Client: The target is the four helix bundle protein from Wenzhouxiangella sp. AB-CW3: MTVWKEGVSLAADICRLTRHFPRQVQFGLGLQMQRSAISVPSNIAEGAARGSEKELLRFLKISRGSLMELDTQIRIASEIELFDQPETLLERIRVQNAKLNALIQTQKAKLL

The starting minibinder is: DKFDEEDFDALQEAMAKFLDAVADGDVEAISKAANELGSSFSKLASSSYSSDLGDSSDFASEAKTAFKGAANGDKKGFAKFFKLFDKLLDSI

Predicted structure:
Amino acid sequence: MTVWKEGVSLAADICRLTRHFPRQVQFGLGLQMQRSAISVPSNIAEGAARGSEKELLRFLKISRGSLMELDTQIRIASEIELFDQPETLLERIRVQNAKLNALIQTQKAKLL
Amino acid sequence: DKFDEEDFDALQEAMAKFLDAVADGDVEAISKAANELGSSFSKLASSSYSSDLGDSSDFASEAKTAFKGAANGDKKGFAKFFKLFDKLLDSI
Repeated sequence: MTVWKEGVSLAADICRLTRHFPRQVQFGLGLQMQRSAISVPSNIAEGAARGSEKELLRFLKISRGSLMELDTQIRIASEIELFDQPETLLERIRVQNAKLNALIQTQKAKLL
Repeated sequence: DKFDEEDFDALQEAMAKFLDAVADGDVEAISKAANELGSSFSKLASSSYSSDLGDSSDFASEAKTAFKGAANGDKKGFAKFFKLFDKLLDSI
């Protein structure tokens, strides 16, 4: 599942990014960014493991929520100058959100 | 002494390497990184683990098993990994 693999890769990059934050921020916003980023592929995997289309849909929506939290956290981190040039990360999130939304629509159609 | 900063830094490095290996689908890299990540989790959990998560040896063993499951392509192990990681973050 491409969206899952891309989510894992994004989470790795967030873990590396946040290690460069000041230590105080690492234990605050940094950990929240890591949690949100890892939650994206984790919820996809949880939904897939549940074995029902209804549960898969539920966890895909939770995953989408975590992705949007990460978007906001990246914007905050950039705004307070913890890192530069958030555009590449935000574009990756936009693309992943589009793929996740497509999967959600597919699952909704299966439950009709 | 709830956690050692060097142990936390080692965990973060192991996490990034593990996630990269999983994304690449490199089975041998996944196995190696999962072993390193499990060791880092065990070390950090031993110094900061609370009774709410059970004893540190049980948590460390479950974390290592979940990571090795993910290394073998079992996505259920990855979901379990996140639950254990999330609980660890709440304890620190």

Consultant: All structures and binding outcomes here are computed predictions, not measurements.

Client: The binder's Ala23 touches target Val8 and Ser9, and its Phe78 rests against target Trp4, Pro41 and Ser42. Any binding penalty from proline in place of Ala23 and alanine in place of Phe78?

Consultant: Yes, a predicted penalty. Pro23 keeps only target Val8, and Ala78 just grazes target Trp4 and Ala45. Losing the ring probably leaves a gap, though either mutation could be responsible.

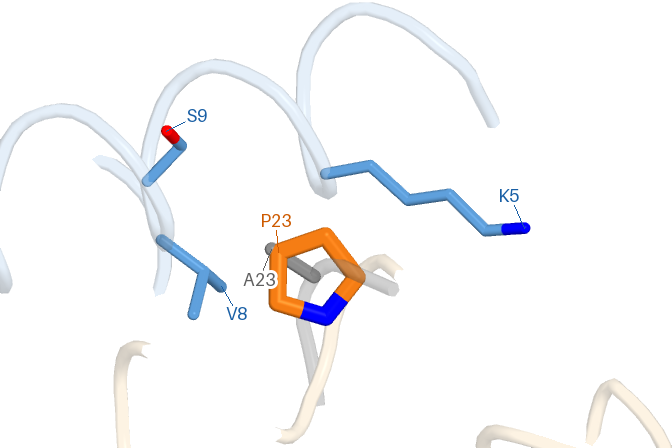
Proline in place of Ala23 near target Lys5, Val8 and Ser9, with the old side chain gray, the new one orange and target residues blue. Each close-up shows one of several predicted models, with close polar atoms joined by dashes; the text counts only contacts that most of the models share.

Client: The binder's Phe3, in a loop, has no steady target contact, while Glu13 on its first helix forms a salt bridge with target Arg19. Tell me plainly whether leucine in place of Phe3 with arginine in place of Glu13 helps or harms binding.

Consultant: Neither, really, in the predictions. Leu3 finds no partner, and Arg13 lies against target Arg19, where packing may offset the repulsion. The starting design remains the current lead.

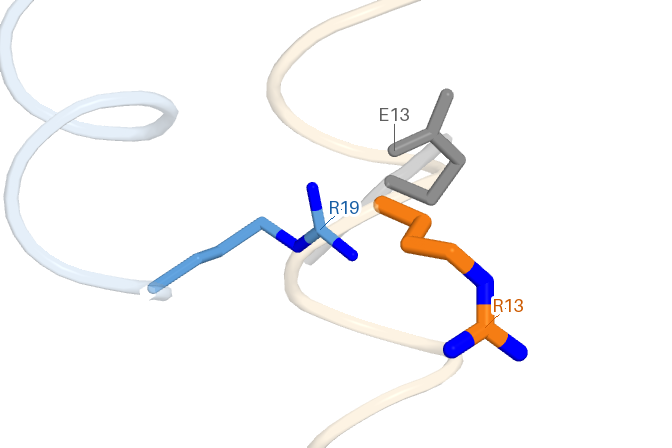
Arginine in place of Glu13, beside target Arg19.

Client: Does proline in place of Ala23 alone, next to target Val8 and Ser9, cost us anything?

Consultant: No cost; predicted binding holds, despite losing the contact with target Ser9. That points to removing binder Phe78 as the first candidate's problem.

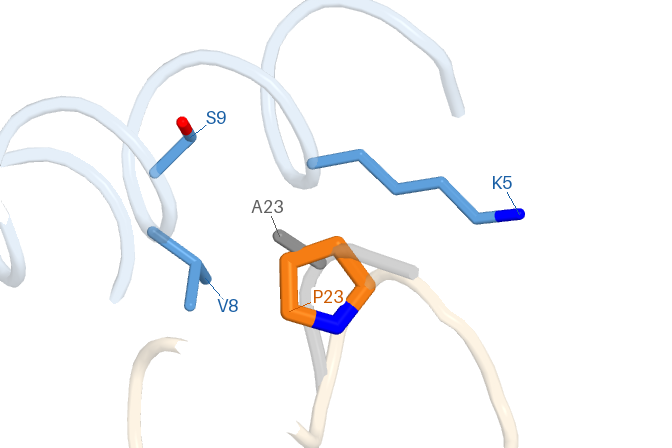
Proline in place of Ala23, with target Lys5, Val8 and Ser9.

Client: Asp9, on the binder's first helix, pairs with target Arg23. Say what serine in place of Asp9 does to the interaction.

Consultant: It loosens the modelled interaction. Ser9 only brushes target Arg19, and binder Gln12 loses its hydrogen bond to target Gln34. Neutral serine cannot replace the salt bridge, which likely explains the decline.

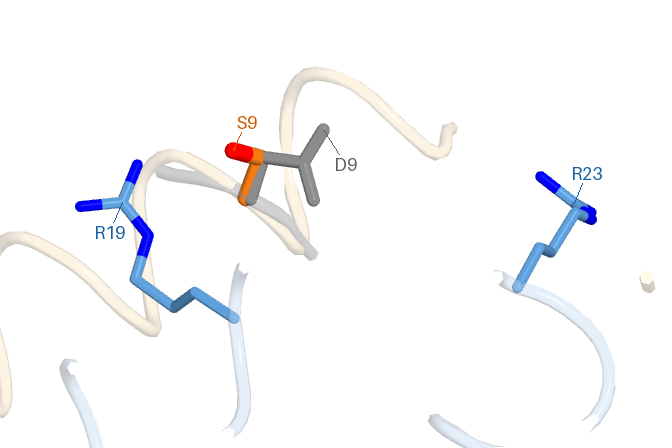
Serine in place of Asp9, with target Arg19 and Arg23.

Client: On that helix, Glu13 pairs with target Arg19, and Leu19 nestles against target Val8, Ala11 and Ala12. Is aspartate in place of Glu13 with alanine in place of Leu19 harmful or helpful to the complex?

Consultant: Harmful, by prediction. Asp13 keeps the salt bridge, but the binder shifts: Ala19 meets target Ala12 and Cys15, and binder Val22 leaves target Trp4 and Val8. Alanine may be too small to anchor this nonpolar patch, though the mutations aren't separated.

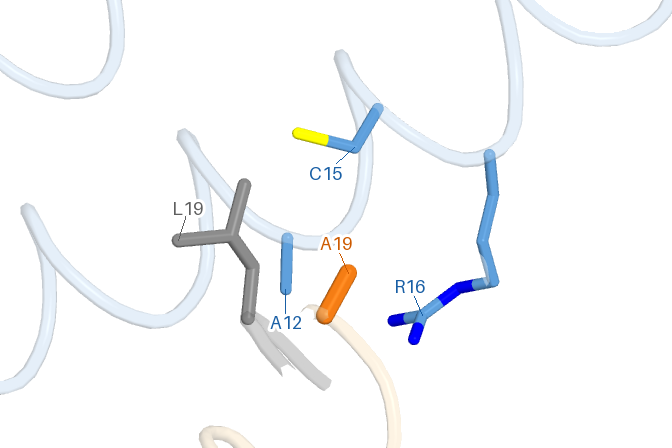
Alanine in place of Leu19 near target Ala12, Cys15 and Arg16, with the old binder overlaid on the new pose.

Client: Binder Gln12 touches target Arg19 and hydrogen-bonds to target Gln34. Phe78, on the binder's fourth helix, contacts target Trp4, Pro41 and Ser42. Any penalty from proline in place of Gln12 and tryptophan in place of Phe78?

Consultant: Yes, a computed penalty. Pro12 touches both partners without the hydrogen bond, and Trp78 retains only target Trp4. Proline may strain the helix, or the larger ring may fit poorly.

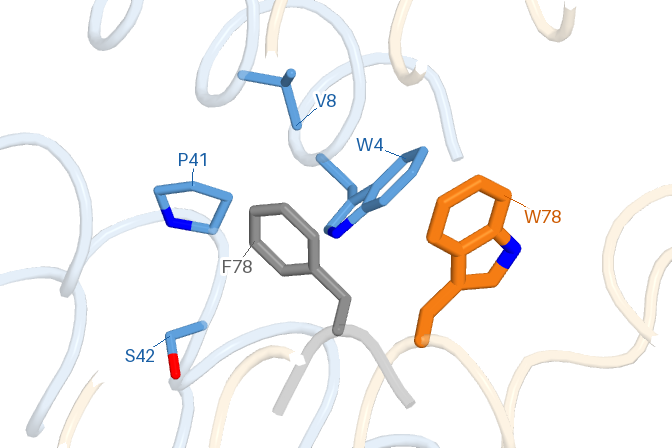
Tryptophan in place of Phe78, with target Trp4, Val8, Pro41 and Ser42.

Client: Does glutamate in place of Phe3, the binder loop residue without a steady partner, cost us anything?

Consultant: Yes, predicted binding drops. Glu3 makes no lasting target contact either, so the contacts don't explain this result.

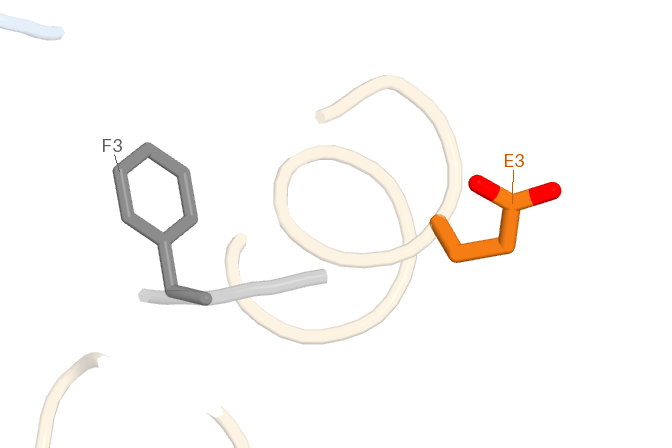
Glutamate in place of Phe3, with the old binder overlaid on the new pose and no target residue close enough to draw.

Client: Say what serine in place of Ala23, against target Val8 and Ser9, does to the interaction.

Consultant: Nothing notable; the modelled interaction holds. Ser23 keeps the same neighbors, probably because it is nearly as small as alanine.

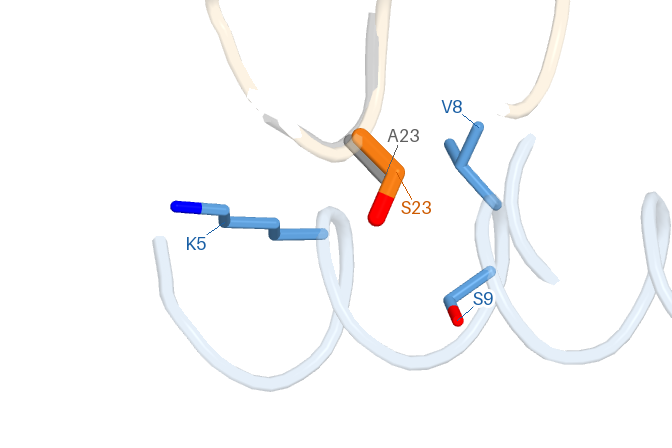
Serine in place of Ala23, with target Lys5, Val8 and Ser9.

Client: Binder Glu5 forms a salt bridge with target Arg23, and binder Phe81 skims target Ile38. Is glutamine in place of Glu5 with histidine in place of Phe81 harmful or helpful?

Consultant: Harmful, the predictions say. Gln5 lies against target Arg23 and Phe27 without the salt bridge, and His81 has no steady target contact. The lost charge or the more polar ring could be the cause.

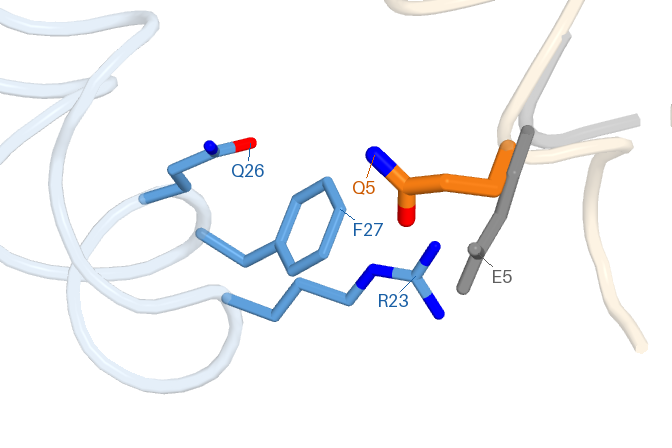
Glutamine in place of Glu5, with target Arg23, Gln26 and Phe27.

Client: Binder Glu13 pairs with target Arg19, and Phe85 on the binder's fourth helix leans on target Ile38. Any penalty from aspartate in place of Glu13 and leucine in place of Phe85?

Consultant: None; it's a predicted bonus, and this candidate becomes the current lead. Both contacts persist, binder Asp9 gains a salt bridge to target Arg19, and binder Met15 reaches target Cys15. Smaller side chains may let the helices settle better, but neither mutation can take sole credit.

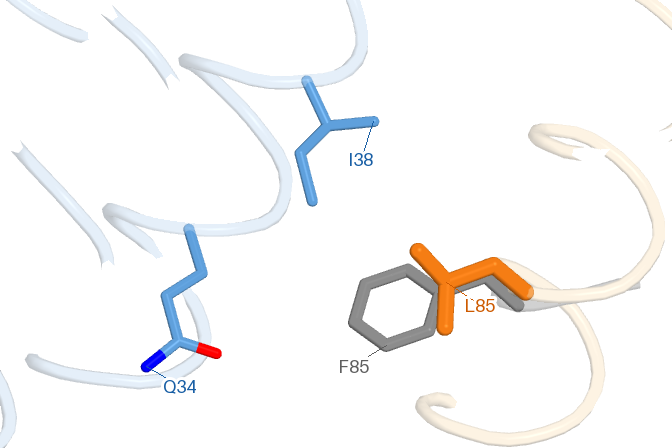
Leucine in place of Phe85, with target Gln34 and Ile38.

Client: The current lead's Asp20 forms a salt bridge with target Arg16. Tell me plainly whether valine in place of Asp20 helps or harms.

Consultant: It harms predicted binding. Val20 scarcely reaches target Ala12 and Arg16, and binder Asp9 lets go of target Arg19. This positively charged stretch seems to need an acidic partner.

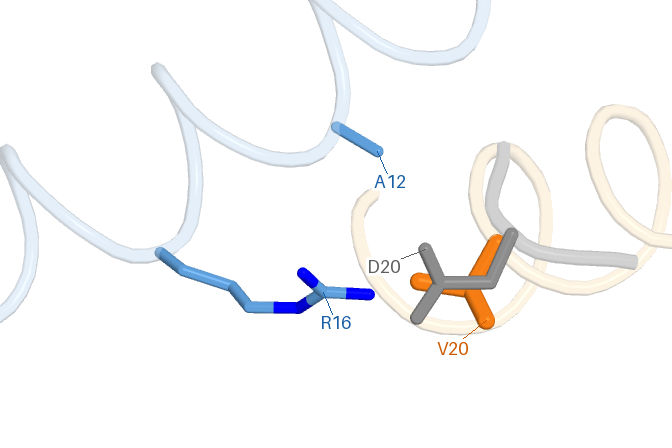
Valine in place of Asp20, with target Ala12 and Arg16.

Client: Binder Ala16 only grazes target Ala12, Cys15 and Arg16, and Lys83 has no steady target contact in the current lead. Does serine in place of Ala16 with glutamate in place of Lys83 cost us anything?

Consultant: Yes, computed binding falls. Ser16 keeps the same faint contacts, Glu83 brushes target Ser42, and binder Asp9 again loses target Arg19. Perhaps the hydroxyl lacks a partner, or the added negative charge is unwelcome near target Glu46.

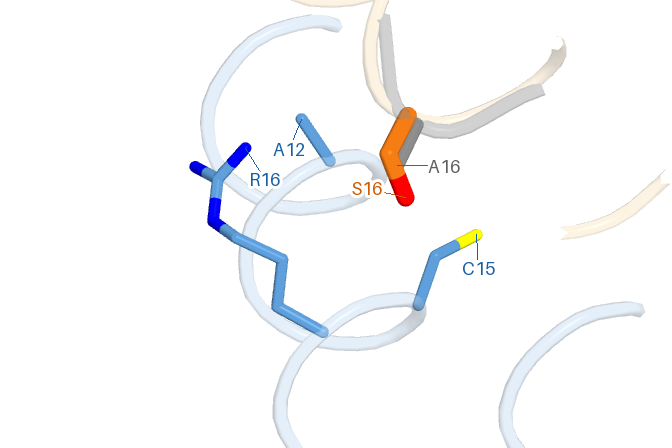
Serine in place of Ala16, with target Ala12, Cys15 and Arg16.

Client: On the binder's fourth helix, Ala79 touches target Glu46 and Asp90 pairs with target Arg35. Say what glycine in place of Ala79 with phenylalanine in place of Asp90 does.

Consultant: It loosens the predicted interaction. Gly79 hardly reaches target Glu46, Phe90 rests on target Arg35 without a salt bridge, and binder Phe78 loses target Pro41. A floppier helix and the missing charge are both plausible causes.

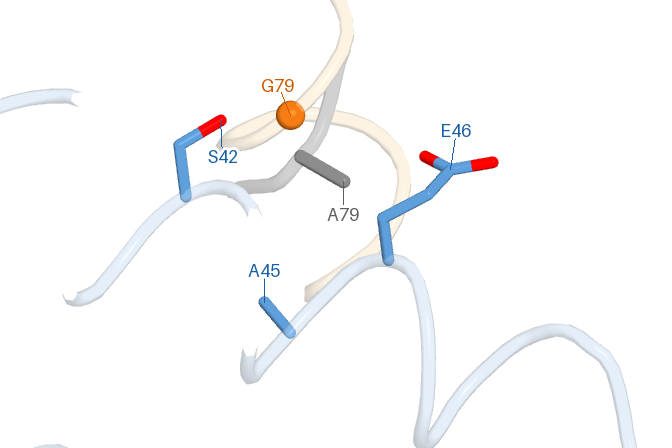
Glycine in place of Ala79, with target Ser42, Ala45 and Glu46.

Client: Binder Phe8 sits against target Phe27 and Leu31, and binder Lys76 against target Ala49. Is isoleucine in place of Phe8 with tyrosine in place of Lys76 harmful or helpful?

Consultant: Harmful, as modelled. Tyr76 adds a hydrogen bond to the backbone of target Ala49, but Ile8 keeps only target Phe27. The lost hydrophobic packing may outweigh the new bond.

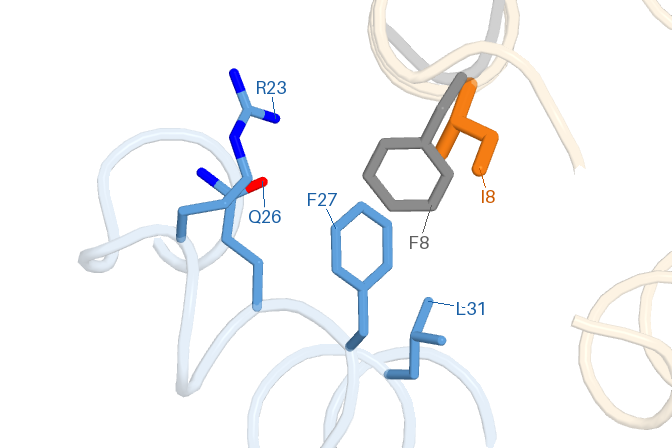
Isoleucine in place of Phe8, with target Arg23, Gln26, Phe27 and Leu31.

Client: Binder Leu19 fits against target Val8, Ala11 and Ala12. Any penalty from isoleucine in place of Leu19?

Consultant: Yes, a large predicted penalty. Ile19 trades target Val8 for target Ile38, binder Val22 loses target Trp4, and binder Asp9 loses target Arg19. With the alanine candidate also faring worse, this patch seems to need leucine's reach and shape; isoleucine branches closer to the backbone.

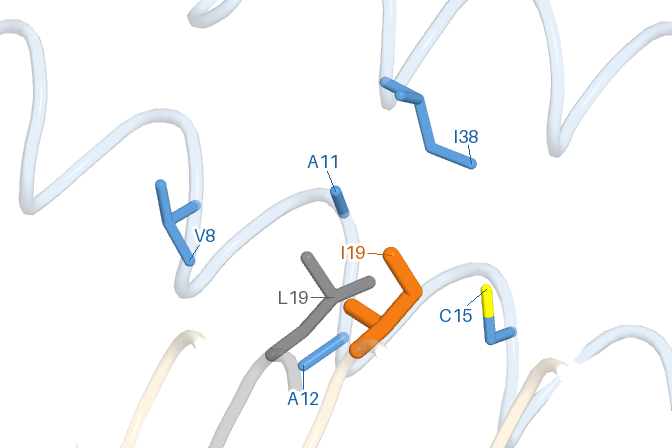
Isoleucine in place of Leu19, with target Val8, Ala11, Ala12, Cys15 and Ile38.

Client: Tell me plainly whether isoleucine in place of Ala16, which skims target Ala12, Cys15 and Arg16, helps or harms.

Consultant: It helps predicted binding and joins the current lead. Ile16 presses against target Cys15 and Arg16, probably filling space that alanine and serine leave open.

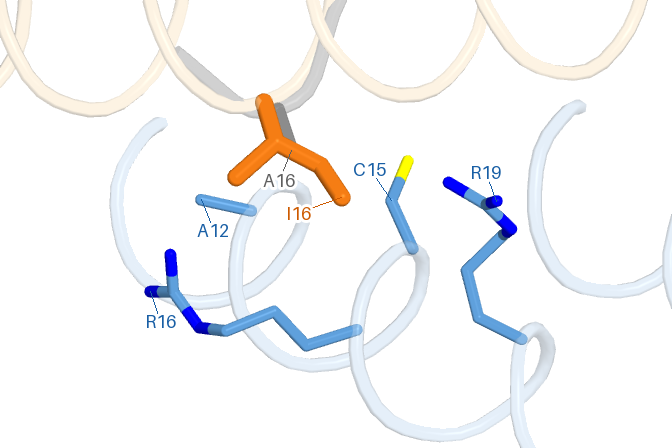
Isoleucine in place of Ala16, with target Ala12, Cys15, Arg16 and Arg19.

Client: Asp52 lies in a binder loop with no steady target contact. Does asparagine in place of Asp52 cost us anything?

Consultant: No cost; expected binding holds. Asn52 also stays off the target, so the charge there probably matters little. The current lead keeps Asp52.

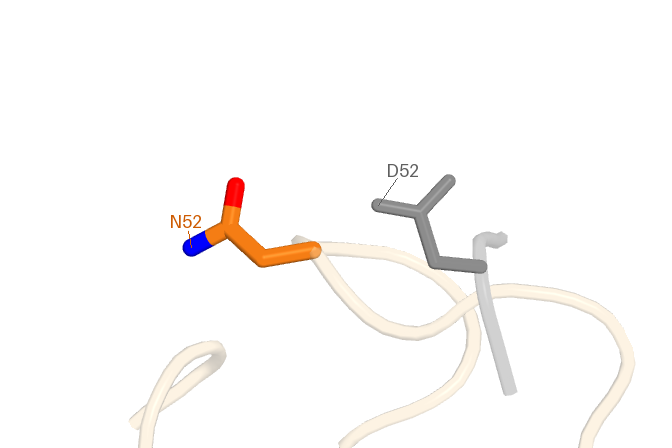
Asparagine in place of Asp52, with the old binder overlaid on the new pose and no target residue near enough to show.

Client: Ala70, on the binder's third helix, has no steady target contact, while binder Leu85 touches target Ile38. Say what valine in place of Ala70 with histidine in place of Leu85 does.

Consultant: It tightens the predicted interaction, and both mutations are kept. Val70 stays off the target. His85 fits among target Leu31, Gln34, Arg35 and Ile38, hydrogen-bonding to that glutamine, and binder Phe81 and Phe82 gain contacts. A polar ring plausibly suits this partly polar site, though its effect isn't isolated from valine's.

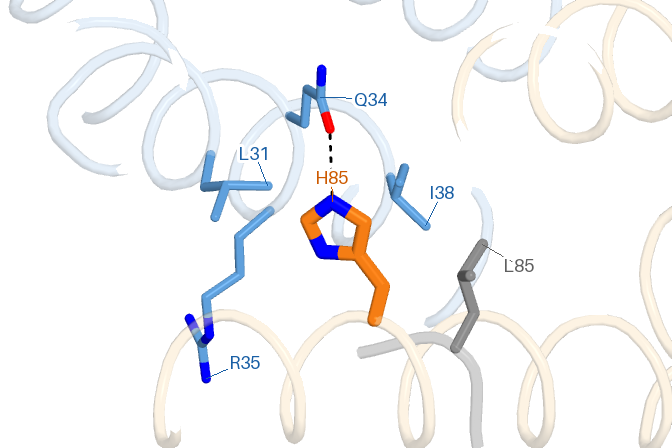
Histidine in place of Leu85, with target Leu31, Gln34, Arg35 and Ile38.

Client: Which design is best overall?

Consultant: That last candidate, predicted to bind far better than the start. It carries Asp13, Ile16, Val70 and His85: DKFDEEDFDALQDAMIKFLDAVADGDVEAISKAANELGSSFSKLASSSYSSDLGDSSDFASEAKTAFKGVANGDKKGFAKFFKLHDKLLDSI

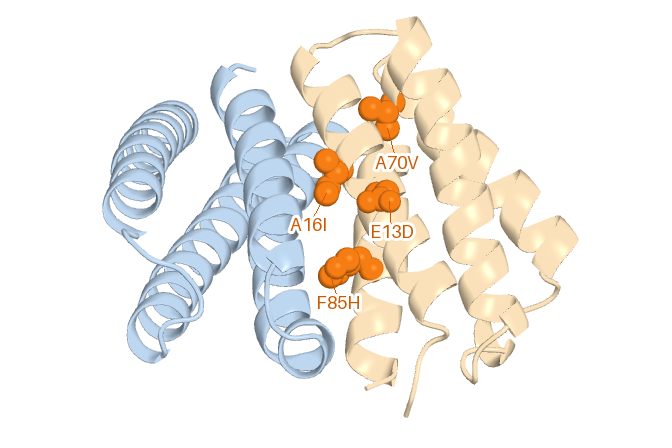
The whole final complex, with the target pale blue, the binder pale orange and side chains that differ from the start as orange spheres.

Client: What does this target want from a binder?

Consultant: The predictions favor hydrophobic packing flanked by acids, carried by the binder's first and fourth helices. On the first, they favor Leu19 against target Val8, Ala11 and Ala12, a bulky nonpolar Ile16 against target Cys15 and Arg16, and probably Phe8 against target Phe27 and Leu31. On the fourth, Phe78 covers target Pro41 and Ser42, while Phe82 and His85 meet target Ile38. Binder Gln12 and His85 offer hydrogen bonds to target Gln34.

The acids match the target's arginines: binder Glu5 and Asp9 with Arg23, Asp13 with Arg19, Asp20 with Arg16, and Asp86 with Arg35. Binder position 13 seems forgiving, and position 23 accepts serine or proline.

The predictions argue against reshaping the binder's Leu19, shrinking its Phe78, removing the charge from its Asp9 or Asp20 and, for unclear reasons, putting glutamate at its position 3.